The binder covered a mostly helical stretch of a tail fiber assembly protein, where exposed nonpolar side chains lay among charged ones, along with the side of a neighbouring helix. All structures and outcomes here were computed, with each effect judged from a modelled interface and nothing measured in a laboratory.

Target sequence: MAVDPTSKVYAWTPMIRLSDMKYPVYLSDFLKEHTNVSIGSYVWEKDMRDLWGYCMVHDSEVPIGDVVTEGKPELNEEDDLWYKTWVARDFSPEEIAENLARAKEDYRTRAYQQYTSDLQSGVAVDGDVFSVEPRELLNLELSKAFAFANSESDVLIRKADYTVLTLPSADAVVKIDEILAATAKVHQNLLAYVKTVYDTEVITDIPEVPQTFVGE

Starting binder sequence: MSKREEEEEAFKKAIRLIAKGRNEEAIKILDKLIEEHNPILYKVLREGAEKGAFDSEEKMDAYLRKIAKQYGLDFEELKFAFKQIFEKVLES

Co-folded model of the target and the binder:
């Protein structure tokens, strides 16, 4: 049973052209082919259909699914109106595995970025903070080697705020060992997180990257 | 003997061997130090000894320029630090 449509067709309203079933077509497409037609800001749906064979395609309920795509519009025989159609499907097992692998690599990459930032920000030892990015680690190790070679000298250790801690050689060796041990703990915390990521079986269960891998 | 004292003695022995050009003997000590402590410096020394980088000033300069670039360090400061360590160990 036909019901005369009362909707307005605007510039953005999608239509199906009955002459060739082309979809979507818009008022701009219509006007290009009908250069002798003048319209205001809209056209009545009934007139677009009855005079020129352009039918508005009405919205429809979007189904739930992992992959949802629009199909061809269909005529509803109960009201003689055209409606959008949708195709929904679940991911295949292969798609699920690929998505998980990609997510794991993304989380691993972000974890290493956080770890690099944590080494630069530094580790705390006895209330002082020490940068432990690779060049600072080499400098600390050179200072320790200097302390081994010069038991009677003071050793200078740069803190993260660029001030200098001065210690007797024996105390410097102990302090540097403590800084190196704290640095190793940061690396272990990173590795533990990465292991958890790779052991995770569902994307939504992957834990967020910690704000820091630096321990207390 | 404490673990730090053992590390210190092994380190000094490796340095003395390198200074004499006995690179393969130094590498054996450095391999053990790397296994026990995993430091960047002992790895740098081991690589240098393996390449004969400490056998002449020209080779040492070339190697330390590479290391300075690799770690974003100043070459002259790195060279000074290495020479100080070698000189002090050999003095004892």

In the starting model, the binder's first helix laid E7, E8 and F11 against target F148, while binder R4 and E7 formed salt bridges with target D177 and K144, respectively. Binder I40 and L41, in the third helix, hydrogen-bonded through their backbone to target E141. The fourth helix and the loop after it covered target P134 and L138, and the fifth ran from target L142 to N150. The starting binder served as the initial running best, and each design was made from, and compared with, the running best of the moment.

The first design combined E8F with P39N and was predicted to bind far more weakly. The new ring in the first helix touched target A149 as well as F148, and N39, in the loop before the third helix, rested on target E141, which proline had only grazed. Elsewhere, binder R4 lost target V173, F11 lost F148 and I40 lost L138. The local gains appeared to come at the expense of established packing, though this design could not apportion the blame.

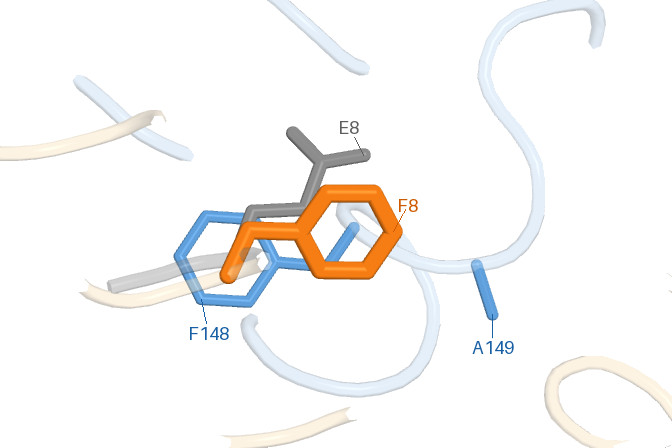
The E8F mutation beside target F148 and A149, with the old side chain in gray, the new one in orange and target residues in blue. These views use one predicted model apiece and draw its polar contacts as dashes; only those that persist from model to model count as bonds in the text.

With E7L, the modelled interaction became much weaker. The glutamate had packed against target F148 and paired with K144, despite lying near the like-charged D177. Leucine could not form that salt bridge, and the variant could not be placed reliably on the target, suggesting that the charge pair helped position the first helix.

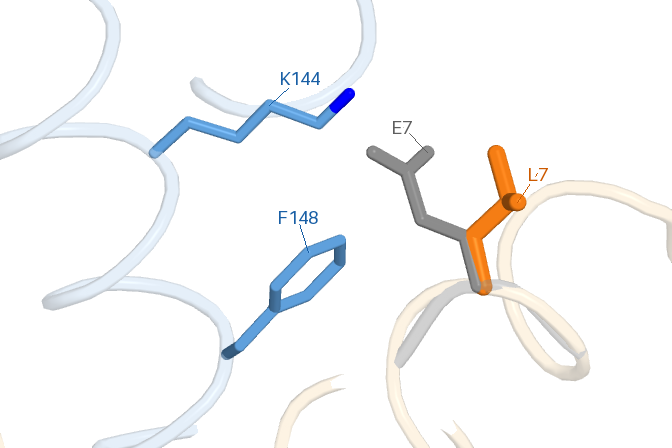
E7L with target K144 and F148, the variant superimposed on the earlier design's pose.

K88A left predicted affinity about the same. In the fifth helix, lysine had reached target A149 and N150, whereas alanine touched only A149; binder R4 also gained packing against target D177. The long side chain at this edge seemed dispensable, but the running best kept it.

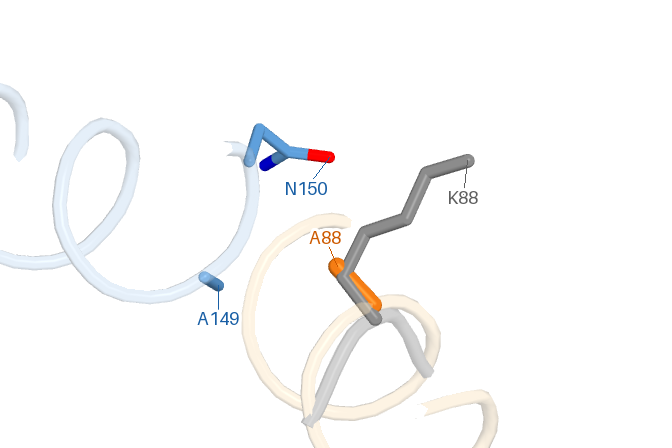
K88A alongside target A149 and N150.

The L41F design came out far behind in the prediction. Leucine had lain against target L138, E141 and L142. Phenylalanine retained the backbone hydrogen bond to E141 but exchanged L138 for A145, and binder Q84 came to touch target F146. A broad, rigid ring probably fitted this central site less well than a branched aliphatic chain.

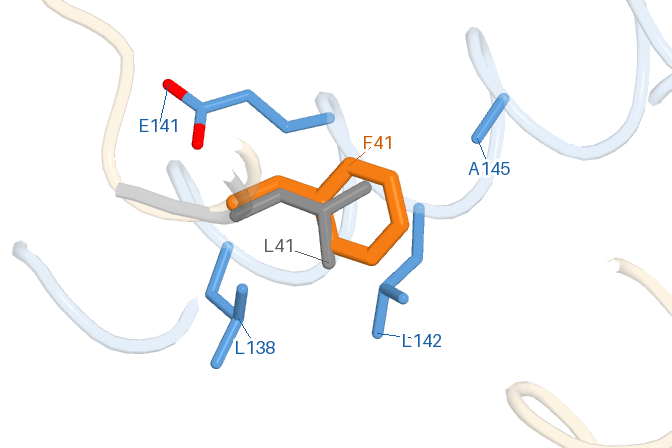
L41F among target L138, E141, L142 and A145.

E8I was expected to give a weaker binder. Isoleucine packed on target F148 just as glutamate had, so the contacts offered no explanation. Greater hydrophobicity beside an aromatic ring was evidently not enough.

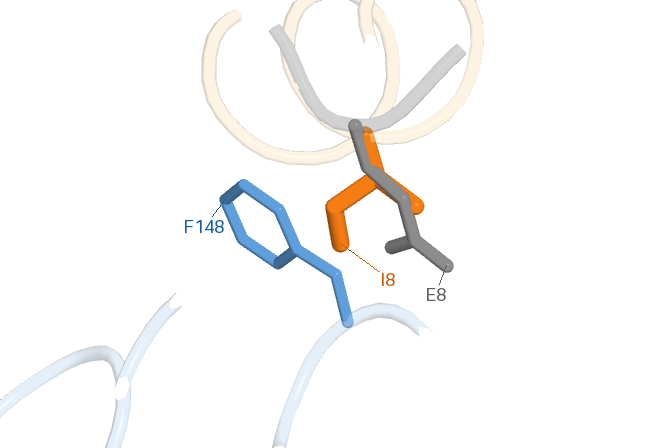
E8I next to target F148.

For P39M, predicted affinity was far lower. The binder adopted a different pose, with methionine against target N139, whereas proline had brushed E141. The loss therefore accompanied a rearranged interface and could not be traced to a single contact.

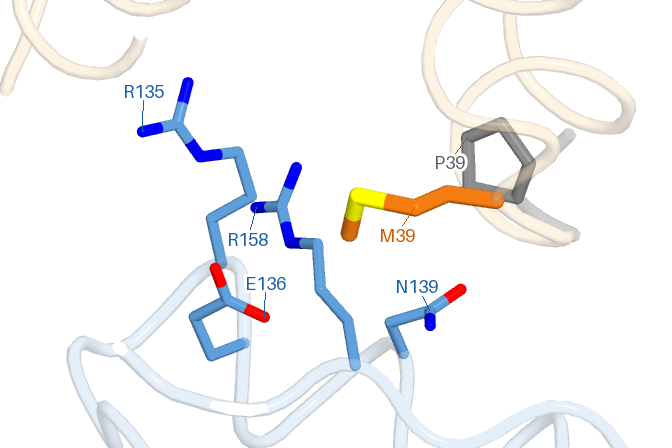
P39M with target R135, E136, N139 and R158, the old binder superimposed on the new pose.

Made alone, E8F weakened the modelled interaction. The ring again reached target F148 and A149, and binder I85 gained target L142, but binder F11 once more lost F148, perhaps crowded out by its new neighbour. The decline was smaller than with the earlier pair, implying that P39N had added to the cost there.

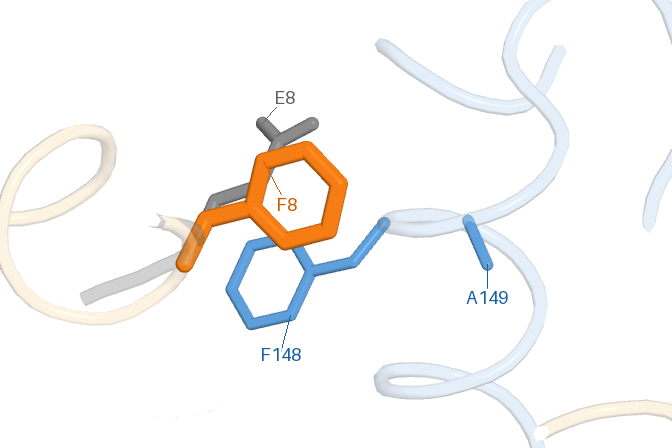
The single mutation E8F with target F148 and A149.

I67V made no appreciable difference to the prediction. Both side chains only skimmed target L138 from the fourth helix, so the missing carbon had presumably contributed little. The mutation was not retained.

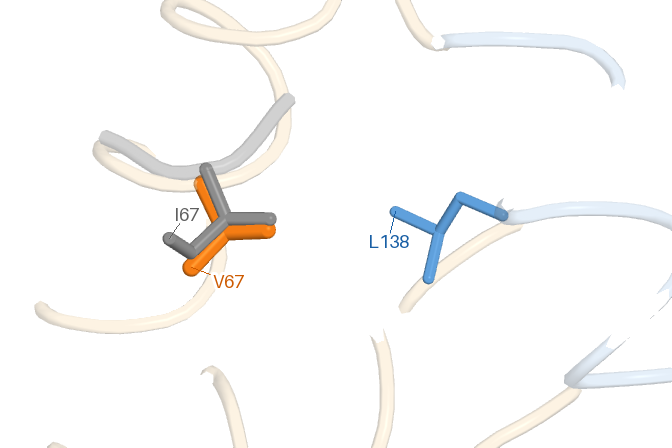
I67V near target L138.

A design carrying L78A and F82H, both in the fifth helix, was predicted to bind more weakly. Binder F82 had packed on target L142 and L78 had just reached it. Neither replacement held a steady target contact, although binder Q84 gained one with F146. Loss of nonpolar cover over L142 was a plausible cause, but the mutations were not tested separately.

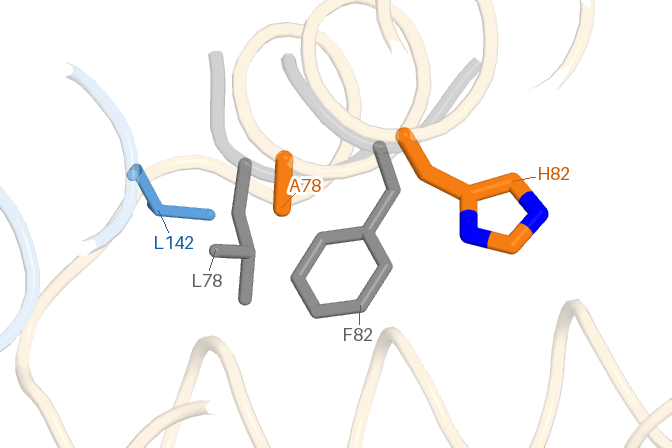
L78A and F82H with target L142.

After K12R, the design came out roughly level in the prediction and was set aside. Arginine preserved the hydrogen bond from the first helix to the backbone of target F148, as might be expected of another long, positively charged donor. Meanwhile binder P39 settled against target E141, and I40 lost L138.

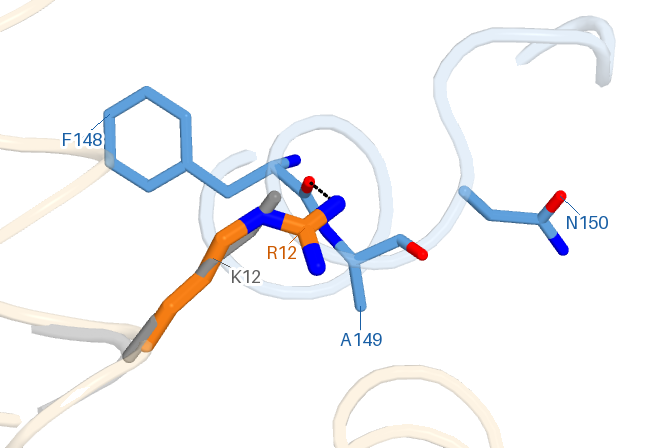
K12R near target F148, A149 and N150.

Predicted affinity also held steady with I40H, which was not carried forward. Isoleucine had spanned target P134, L137 and L138. Histidine kept L137 and the backbone hydrogen bond to E141, and also packed on E141. A polar ring seemed acceptable at this border between nonpolar and charged surface.

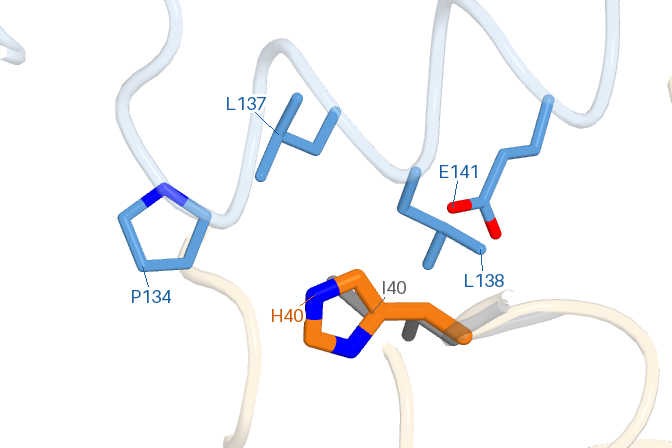
I40H with target P134, L137, L138 and E141.

I40F, at the same position, came out behind in the prediction. Phenylalanine kept target P134, L137 and the backbone hydrogen bond but lost L138, while binder P39 gained packing on E141. Histidine had given up L138 without penalty, so that loss alone was no explanation. Unlike histidine, however, this wholly nonpolar ring did not pack on E141.

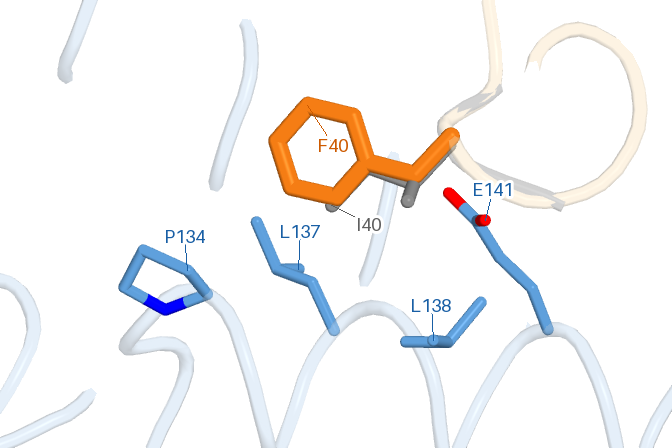
I40F with target P134, L137, L138 and E141.

Together, L73N and L78V left the modelled interaction essentially unchanged. In the loop after the fourth helix, asparagine traded leucine's contact with target L138 for packing on R135 and hydrogen bonds to N139 and the R135 backbone. Binder Y71 added a backbone-to-backbone hydrogen bond with R135, but L41 lost target L138 and V78 made no lasting contact. Polar gains may have balanced nonpolar losses, and neither mutation was kept.

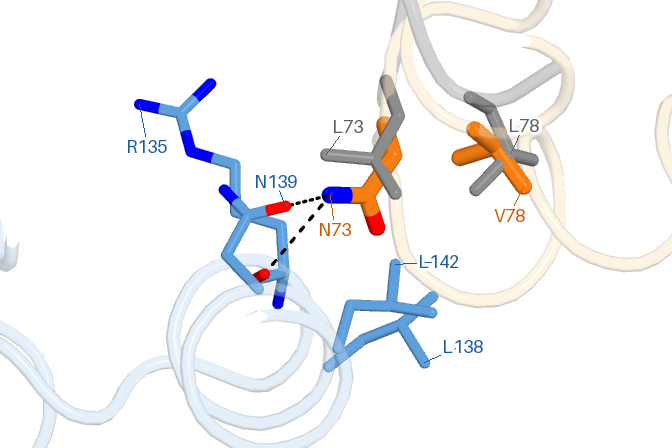
L73N and L78V with target R135, L138, N139 and L142.

E8K was predicted to bind more tightly and became the running best. Lysine packed on target F148, as every residue tried there had, and binder P39 gained contact with target E141. Given the results with isoleucine and phenylalanine, this site seemed to prefer a flexible chain with a charged tip. Reversing the charge may also have eased repulsion within the glutamate-rich first helix, though no new salt bridge to the target appeared.

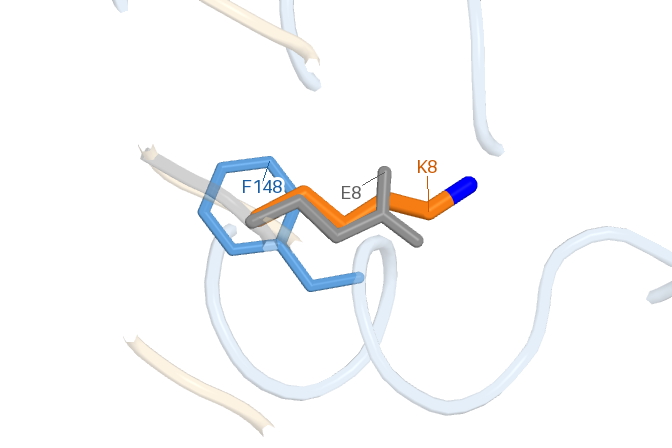
E8K against target F148.

Added to this lysine-bearing design, I40Y gave about the same predicted affinity and was not adopted. Isoleucine here touched target L137 and L138 and hydrogen-bonded through its backbone to E141. Tyrosine lost that bond and L138, but packed on P134, L137 and E141. Both tolerated rings thus carried a polar group and lay against E141, which may have distinguished them from phenylalanine.

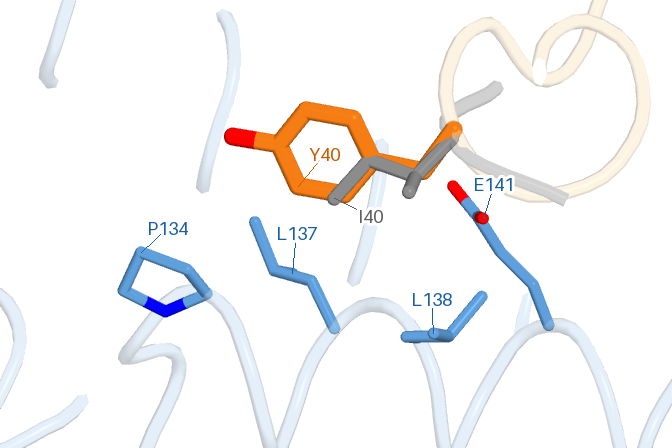
I40Y with target P134, L137, L138 and E141.

With P39L and L73M added to the running best, the modelled interaction grew stronger, and both mutations were kept. Each loop residue retained its predecessor's partners, target E141 for L39 and target R135 and L138 for M73. Binder I40 gained packing on E141, while L41 lost target L138. A subtle improvement in fit was possible, but the contacts did not establish one, and neither mutation could be credited alone.

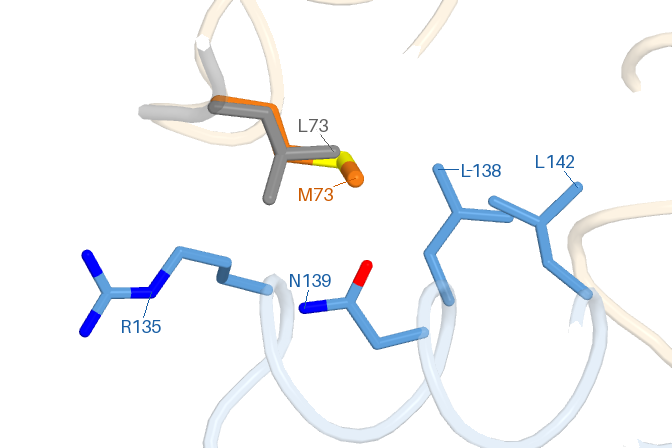
L73M with target R135, L138, N139 and L142.

This design, carrying E8K, P39L and L73M, was the best overall. Its interface was modelled with confidence, and it was expected to be a far stronger binder than the starting protein.

Final binder sequence: MSKREEEKEAFKKAIRLIAKGRNEEAIKILDKLIEEHNLILYKVLREGAEKGAFDSEEKMDAYLRKIAKQYGMDFEELKFAFKQIFEKVLES

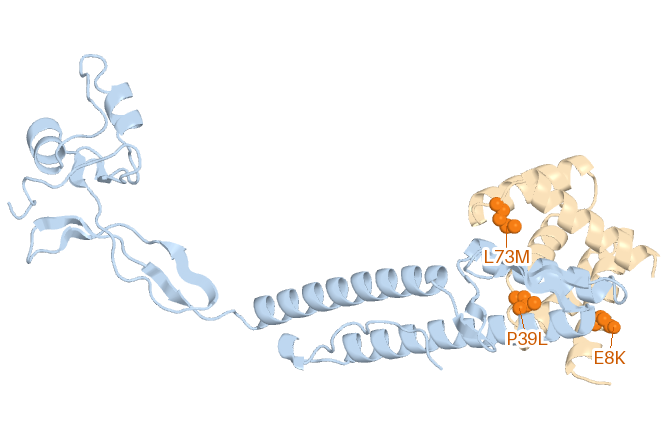
The whole final complex, with the target in pale blue, the binder in pale orange and side chains that differ from the start as orange spheres.

For this target, the predictions favored nonpolar cover along the exposed helix, flanked by charge pairs. Around target F148, they favored glutamate at binder position 7, paired with target K144, and lysine at position 8. Near target E141 and L142, they preferred leucine to phenylalanine at binder position 41, and the original L78 and F82 to the alanine and histidine pair. Binder R4, F11, Y71, I85 and V89 also carried the modelled interface, but were never varied.

The models allowed more freedom at binder positions 12, 67 and 88, and accepted isoleucine, histidine or tyrosine at 40. They favored L39 and M73 as a pair, although position 39 was sensitive, with methionine and probably asparagine unfavorable. They argued against leucine at 7, isoleucine or phenylalanine at 8, and phenylalanine at 40 or 41. Throughout, the predictions favored side chains matched to their surroundings in shape and polarity over those that merely added hydrophobic bulk.